Designing a minibinder against an ArsR family transcriptional regulator

The target was an ArsR family transcriptional regulator with this sequence: MATPSALDRTLAALADPTRRGVVDRLRRRPHPAGELAAAFDMSPPAMSRHLRVLRQTGLVEERIDADDARVRVYSLRPEPFAALRGWLDEVESFWGDPFGAFKAHAERTRGTKPSGGRKSGRPLPPTAPSRPRPT

The minibinder started from this sequence: SELVEIARYAARVLTNFIRFLRENPGVISPETRRRLINKATTMLADAEQIVRDGEREEAEAAQ

In silico complex, binder last:
């Protein structure tokens, strides 16, 4: 499963509007947890639960402040977003747009027009390249 | 926002991916096809939730 568990968790984590707002802030700069709690008008324990989800899915990383061991500073990790985008691009190029793949094939081999048939006009991918990797 | 735009892209890609797998059962094993459709359906639901929430937020801000 090259894709599903990490990307599934990324989308699930971002389905929450508070966590989206936190990510938007962290795109701009790192924040201490207290600043995030204040910015969203949340108690520290409530924000800590959101930050734990974001940390456990790999979307943020946590650093203890060098000057105060009680302060946790959060930063965005860009890798999961790049991985999500890369997987979507890969799926789109191979399985995601049968109309575009159909048009490119027709231009290379012959003209094709829509027909009234149930399965006519729908291209199928060739036998190569390999199918998506199973989990 | 950028997160909503990524979610719209994900929703489009996942919709097409699921449709392709349903319409072409012979391209992969039935077990792998079922697993991929189930996982992609869950991912699509989450992406659609992100889009719906983002559109609601935009509509409220425009008032």
């Amino acid at each position: 499963m090259a894709t599903p568990s990490a990307l599934d968790r990324t989308l699930a984590a971002l389905a929450d509007p508070t966590r989206r707002g936190v990510v938007d802030r962290l795109r701009r700069r790192p924040h201490p947890a207290g600043e995030l709690a204040a910015a969203f008008d949340m108690s520290p324990p409530a924000m800590s639960r959101h930050l734990r989800v974001l940390r456990q899915t790999g979307l943020v990383e946590e650093r203890i402040d060098a000057d105060d061991a009680r302060v946790r500073v959060y930063s965005l990790r860009p890798e999961p977003f790049a991985a999500l985008r890369g997987w979507l691009d890969e799926v789109e190029s191979f399985w995601g747009d049968p109309f575009g793949a159909f048009k490119a094939h027709a231009e290379r081999t012959r003209g094709t027009k829509p027909s009234g048939g149930r399965k006519s006009g729908r291209p199928l991918p060739p036998t190569a390249p390999s199918r998506p990797r199973p989990t | 926002s950028e997160l909503v735009e990524i979610a719209r892209y994900a929703a489009r890609v996942l919709t097409n991916f699921i449709r392709f797998l349903r319409e072409n059962p012979g391209v992969i094993s039935p077990e792998t096809r079922r697993r991929l459709i189930n996982k992609a359906t869950t991912m699509l639901a989450d992406a659609e939730q992100i889009v719906r929430d983002g559109e609601r937020e935009e509509a409220e801000a425009a008032q």

All structures and binding effects here were predicted by computation, and none was measured in an experiment.

We begin with F20K, in the binder's first helix, which ranked better than the start. Lysine lay against the target's W95 as phenylalanine had, so an aromatic ring seemed unnecessary here. The binder's Y9 also gained a hydrogen bond to the backbone of the target's D89. This variant became the current lead.

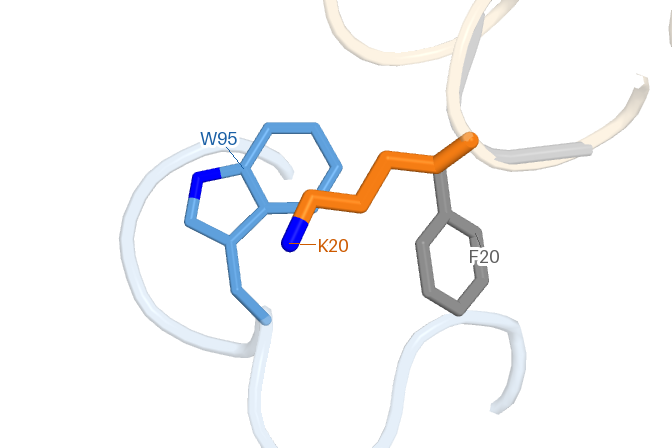
F20K beside the target's W95, with the old side chain in gray, the new one in orange and the target in blue. Only one of the repeated predictions is pictured each time, with dashes for its possible hydrogen bonds; the text counts only contacts that most of the models share.

Y9R, in the same helix, left predicted binding essentially unchanged. Tyrosine had rested on the target's L88 and hydrogen-bonded to its D89 and E92. Arginine kept those partners and formed salt bridges with the acids, while the binder's L3 lost the target's V23 and F81. Gains and losses may have cancelled, and tyrosine stayed.

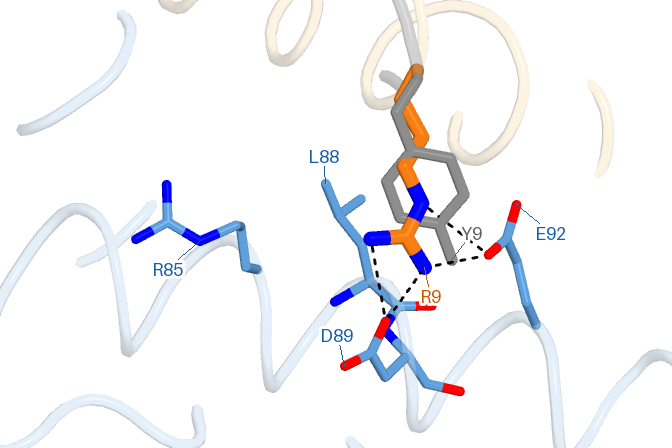
Y9R with the target's R85, L88, D89 and E92.

I6D+I50Y, one mutation in each helix, ranked far worse. The binder's I6 had touched the target's L84, and I50 had sat against the target's L14, A15 and R20. The variant could not be placed reliably. A charge beside leucine or a bulky ring in a snug site could have been responsible.

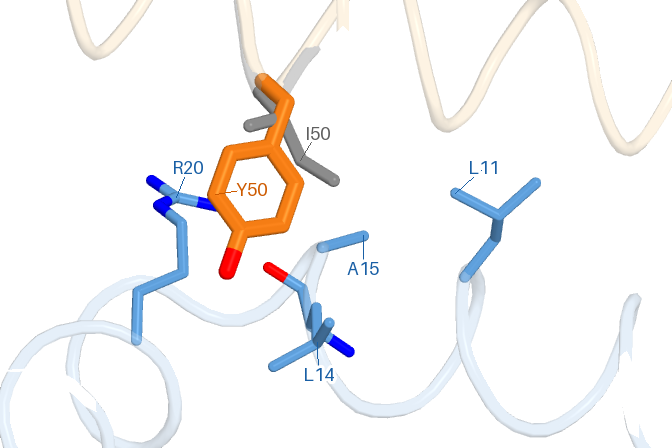
I50Y laid onto the earlier pose, with the target's L11, L14, A15 and R20.

A10Y+D46F, again spanning both helices, was computed to be strongly unfavorable. The alanine had met the target's L88, and the aspartate its L11 and A15. No dependable complex emerged, so crowding by either new ring was only a plausible explanation.

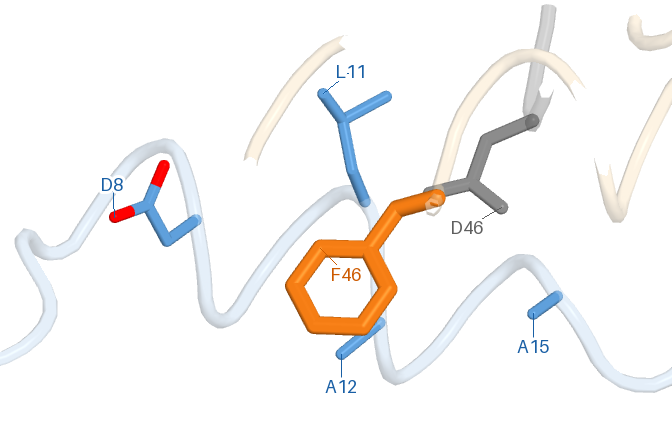
D46F with the target's D8, L11, A12 and A15.

For D46V, in the second helix, the predicted effect was negative. Valine still touched the target's L11 and A15, but the binder shifted and its D53 no longer nestled against the target's R20. Nonpolar neighbors apparently did not make a nonpolar side chain the better choice.

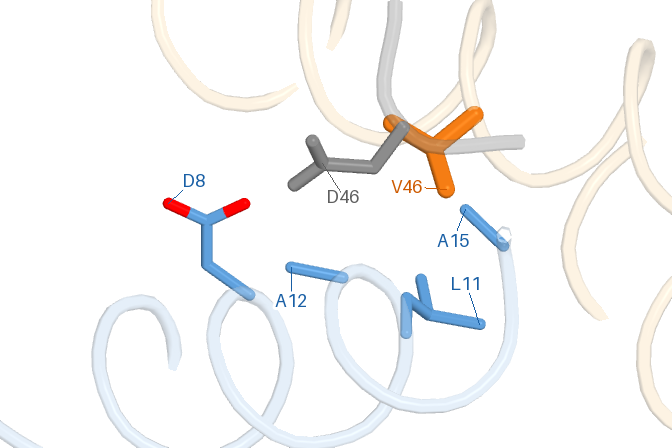
D46V with the target's D8, L11, A12 and A15.

N24I+K39Q was predicted to be harmless but brought no gain. In the binder's loop, position 24 went from grazing the target's F99 to resting on its W95. In the second helix, position 39 left the target's D8 and only brushed its P4 and S5. Elsewhere, binder L3 gained target R27, and binder V27 lost target F99. The exchanges seemed to balance, and the pair was set aside.

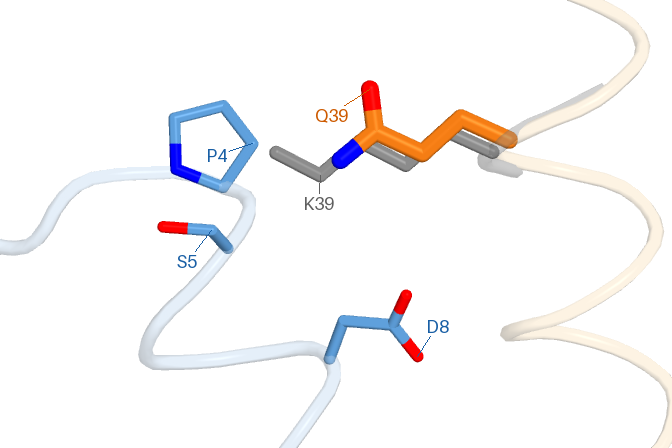
K39Q with the target's P4, S5 and D8.

With M43H, predicted binding was sharply reduced. Methionine had reached from the second helix into a patch formed by the target's L7, D8, L11 and W87. Histidine gave no trustworthy placement, probably because a rigid, polar ring suited this largely greasy site less than a flexible, nonpolar chain.

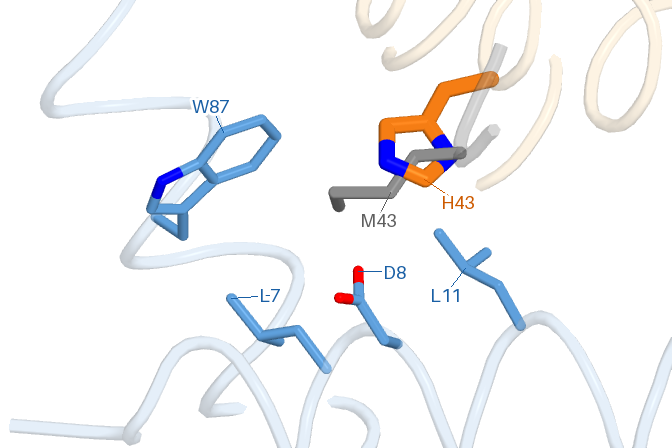
M43H with the target's L7, D8, L11 and W87.

A10V, in the first helix, ranked far worse. Alanine had fitted against the target's L88, whereas with valine the binder's position became uncertain. That such a modest enlargement cost so much suggested very little room here, consistent with the earlier variant containing A10Y.

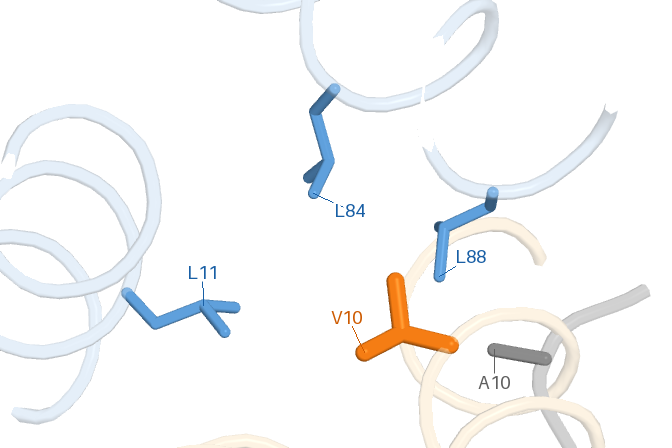
A10V with the target's L11, L84 and L88.

The predicted effect of D53T, in the second helix, was neutral. A hydrogen bond to the target's R20 replaced the salt bridge, and perhaps stood in for it adequately. Binder Q49 gained a hydrogen bond to the target's backbone at A15, while binder Y9 lost its bond to that backbone at D89. The current lead kept aspartate.

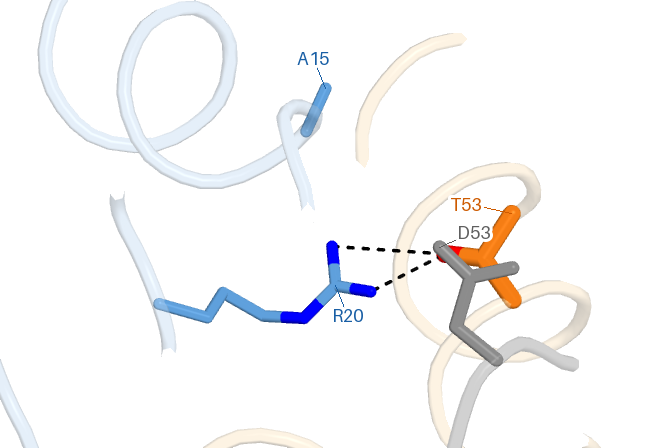
D53T with the target's A15 and R20.

V13A+N16S, both in the first helix, was predicted to be very harmful. Valine had been tucked against the target's L88, V91 and E92, while asparagine had only skimmed its W95. The variant had no reliable bound arrangement. Losing valine's nonpolar bulk seemed the likelier cause, although neither mutation was tried alone.

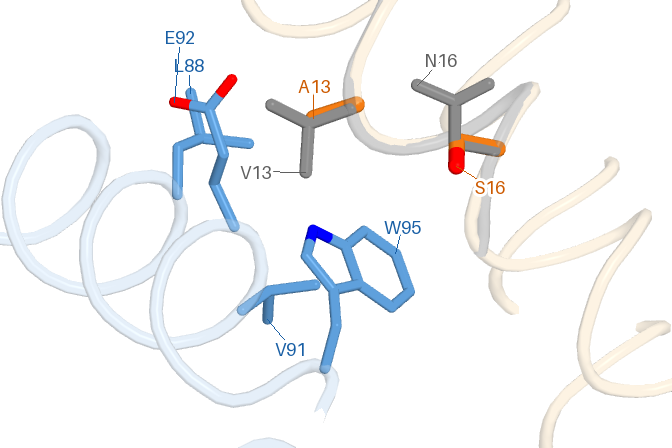
V13A+N16S laid onto the earlier pose, with the target's L88, V91, E92 and W95.

N16H ranked about level with the current lead. Histidine made fuller contact with the target's W95 than asparagine had, but the binder's M43 lost the target's L7. A new contact did not guarantee a better design, and the mutation was not kept.

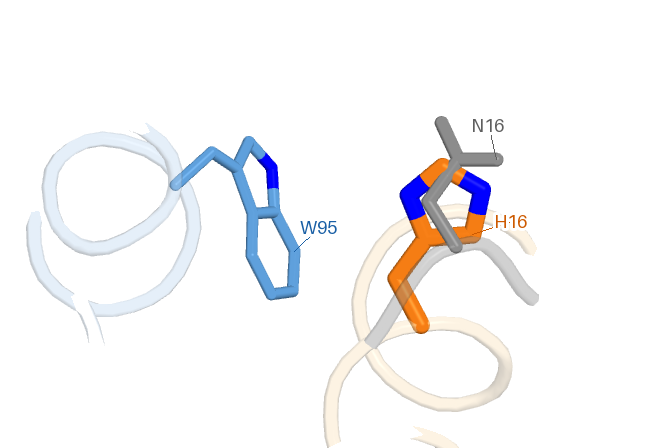
N16H beside the target's W95.

D53N was computed to be unfavorable. Asparagine gave up the salt bridge to the target's R20 and hydrogen-bonded to its backbone at A15. The binder's I6 and Y9 also lost contacts with the target's L84 and D89, respectively. Since uncharged threonine had been tolerated, a polar link to R20 may have mattered more than charge itself.

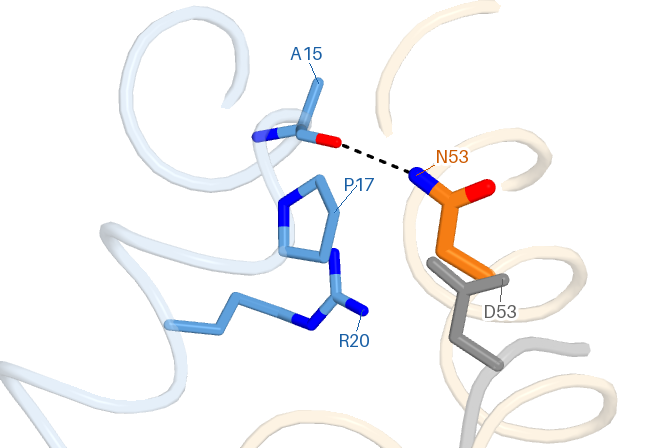
D53N with the target's A15, P17 and R20.

Y9S reduced predicted binding. Serine scarcely reached the target's L88 and made none of tyrosine's hydrogen bonds to its D89 and E92. The binder's second helix also lost contacts at the target's D8 and A15. Together with Y9R, this suggested that position 9 needed length as well as a polar tip.

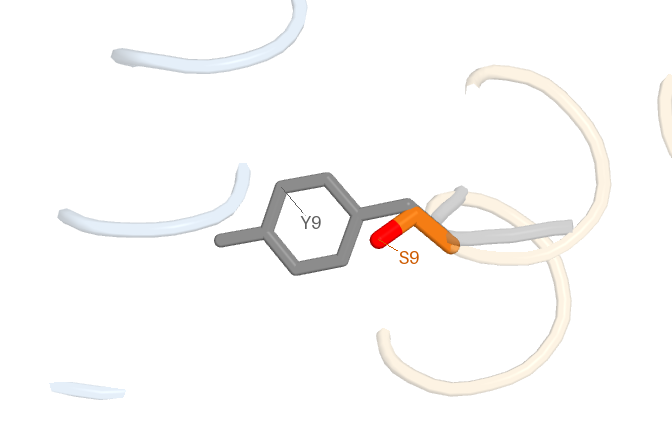
Y9S with the old binder laid onto the new pose and no target residue near enough to draw.

I6Y, in the first helix, ranked worse. Isoleucine had leaned on the target's L84, and tyrosine left the complex without a convincing geometry. The ring may have been too large. The current lead still carried only F20K.

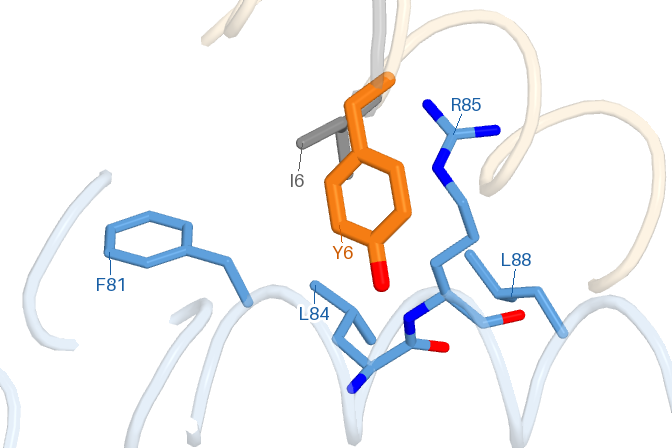
I6Y laid onto the earlier pose, with the target's F81, L84, R85 and L88.

L3I+K39Q was predicted to be helpful. Near the start of the first helix, isoleucine kept the target's R20 and V23 and traded its F81 for L14. Glutamine stayed against the target's D8 and added a hydrogen bond to it. K39Q had appeared in a neutral pair, hinting at a better fit for isoleucine, but its contacts differed there, so neither mutation could take the credit alone. Both entered the current lead.

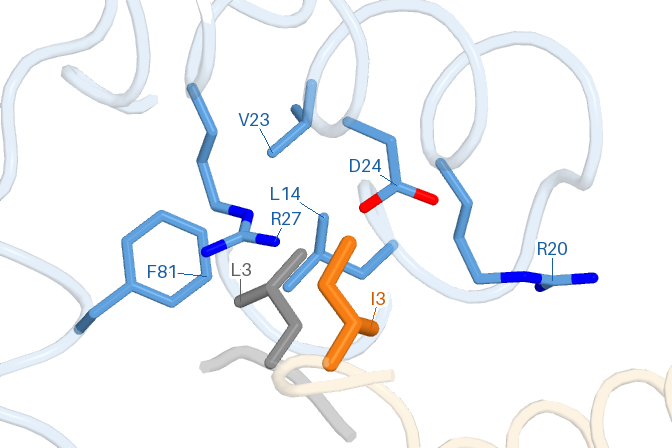
L3I with the target's L14, R20, V23, D24, R27 and F81.

Q39K+M43A, in the second helix, had a negative predicted effect. The restored lysine formed a salt bridge with the target's D8, but alanine hardly reached its D8 and L11 and lost its L7 and W87 altogether. Emptying that nonpolar patch was the likelier cost, though the pairing left this unproven. Q39 and M43 stayed in the binder.

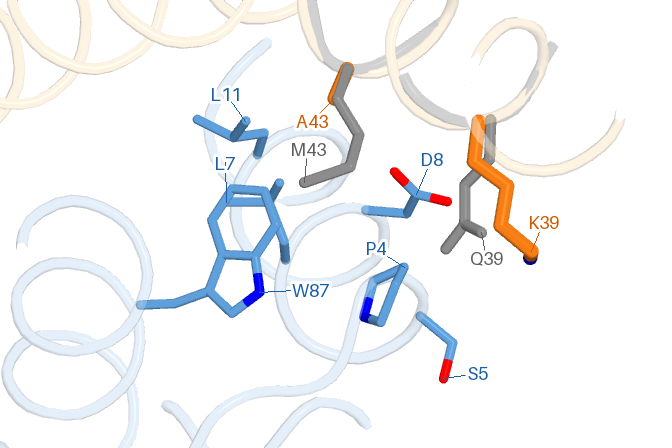
Q39K+M43A with the target's L7, D8, L11 and W87.

F17H, in the first helix, ranked far better. Histidine kept phenylalanine's contacts with the target's V91 and W95, lost its P126, and added a hydrogen bond to W95. The binder's L21 and I28 newly met the target's W95 and P125, respectively, though binder Y9 eased off target D89. A smaller ring capable of hydrogen bonding may have let this end of the binder settle closer. The mutation was kept.

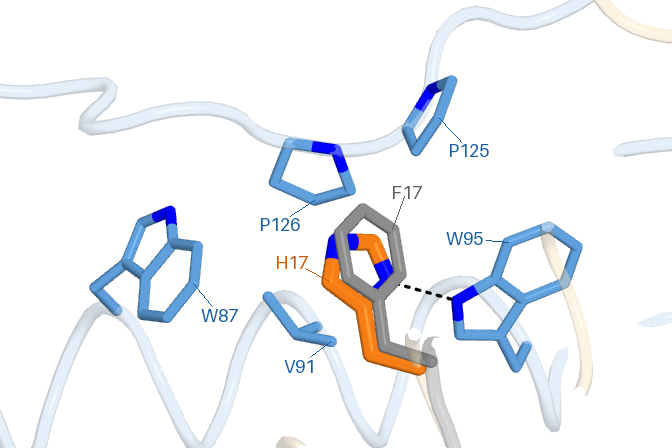
F17H with the target's W87, V91, W95, P125 and P126.

The best design overall was therefore L3I+F17H+F20K+K39Q, which ranked far better than the start and had a confidently predicted interface. Its sequence was: SEIVEIARYAARVLTNHIRKLRENPGVISPETRRRLINQATTMLADAEQIVRDGEREEAEAAQ

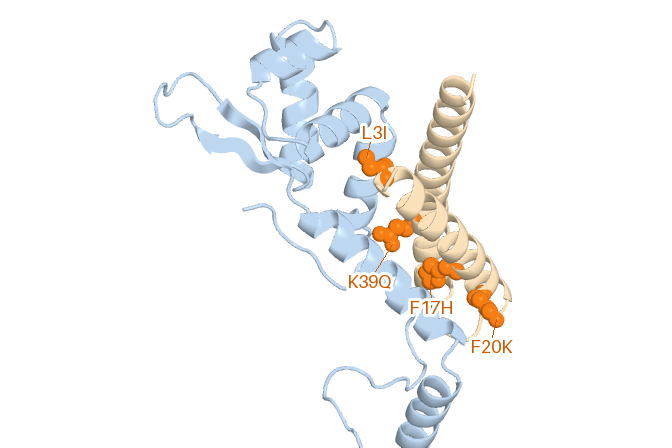
The final complex, with the target in pale blue, the binder in pale orange and side chains that differ from the start as orange spheres.

So what did this target want from a binder? The predictions favored a closely fitted nonpolar core. On the binder's first helix, that meant I3 against the target's L14, V23 and F81, I6 against its L84, a small A10 against its L88, and V13 against its L88 and V91. On the second helix, it meant a flexible M43 against the target's L7, L11 and W87, and I50 against its L14 and A15.

Around that core, the predictions favored polar binder residues: a long side chain at 9 to reach the target's D89 and E92, histidine at 17 and lysine at 20 beside its W95, aspartate at 46, and a partner for its R20 at 53. Binder position 39 appeared to accept lysine or glutamine. The changes to avoid were extra bulk at 6 or 10, a short side chain at 9, a polar ring at 43, valine at 46 and asparagine at 53. Trimming 13 or 43 and enlarging 50 also looked unfavorable, though that evidence came only from paired mutations.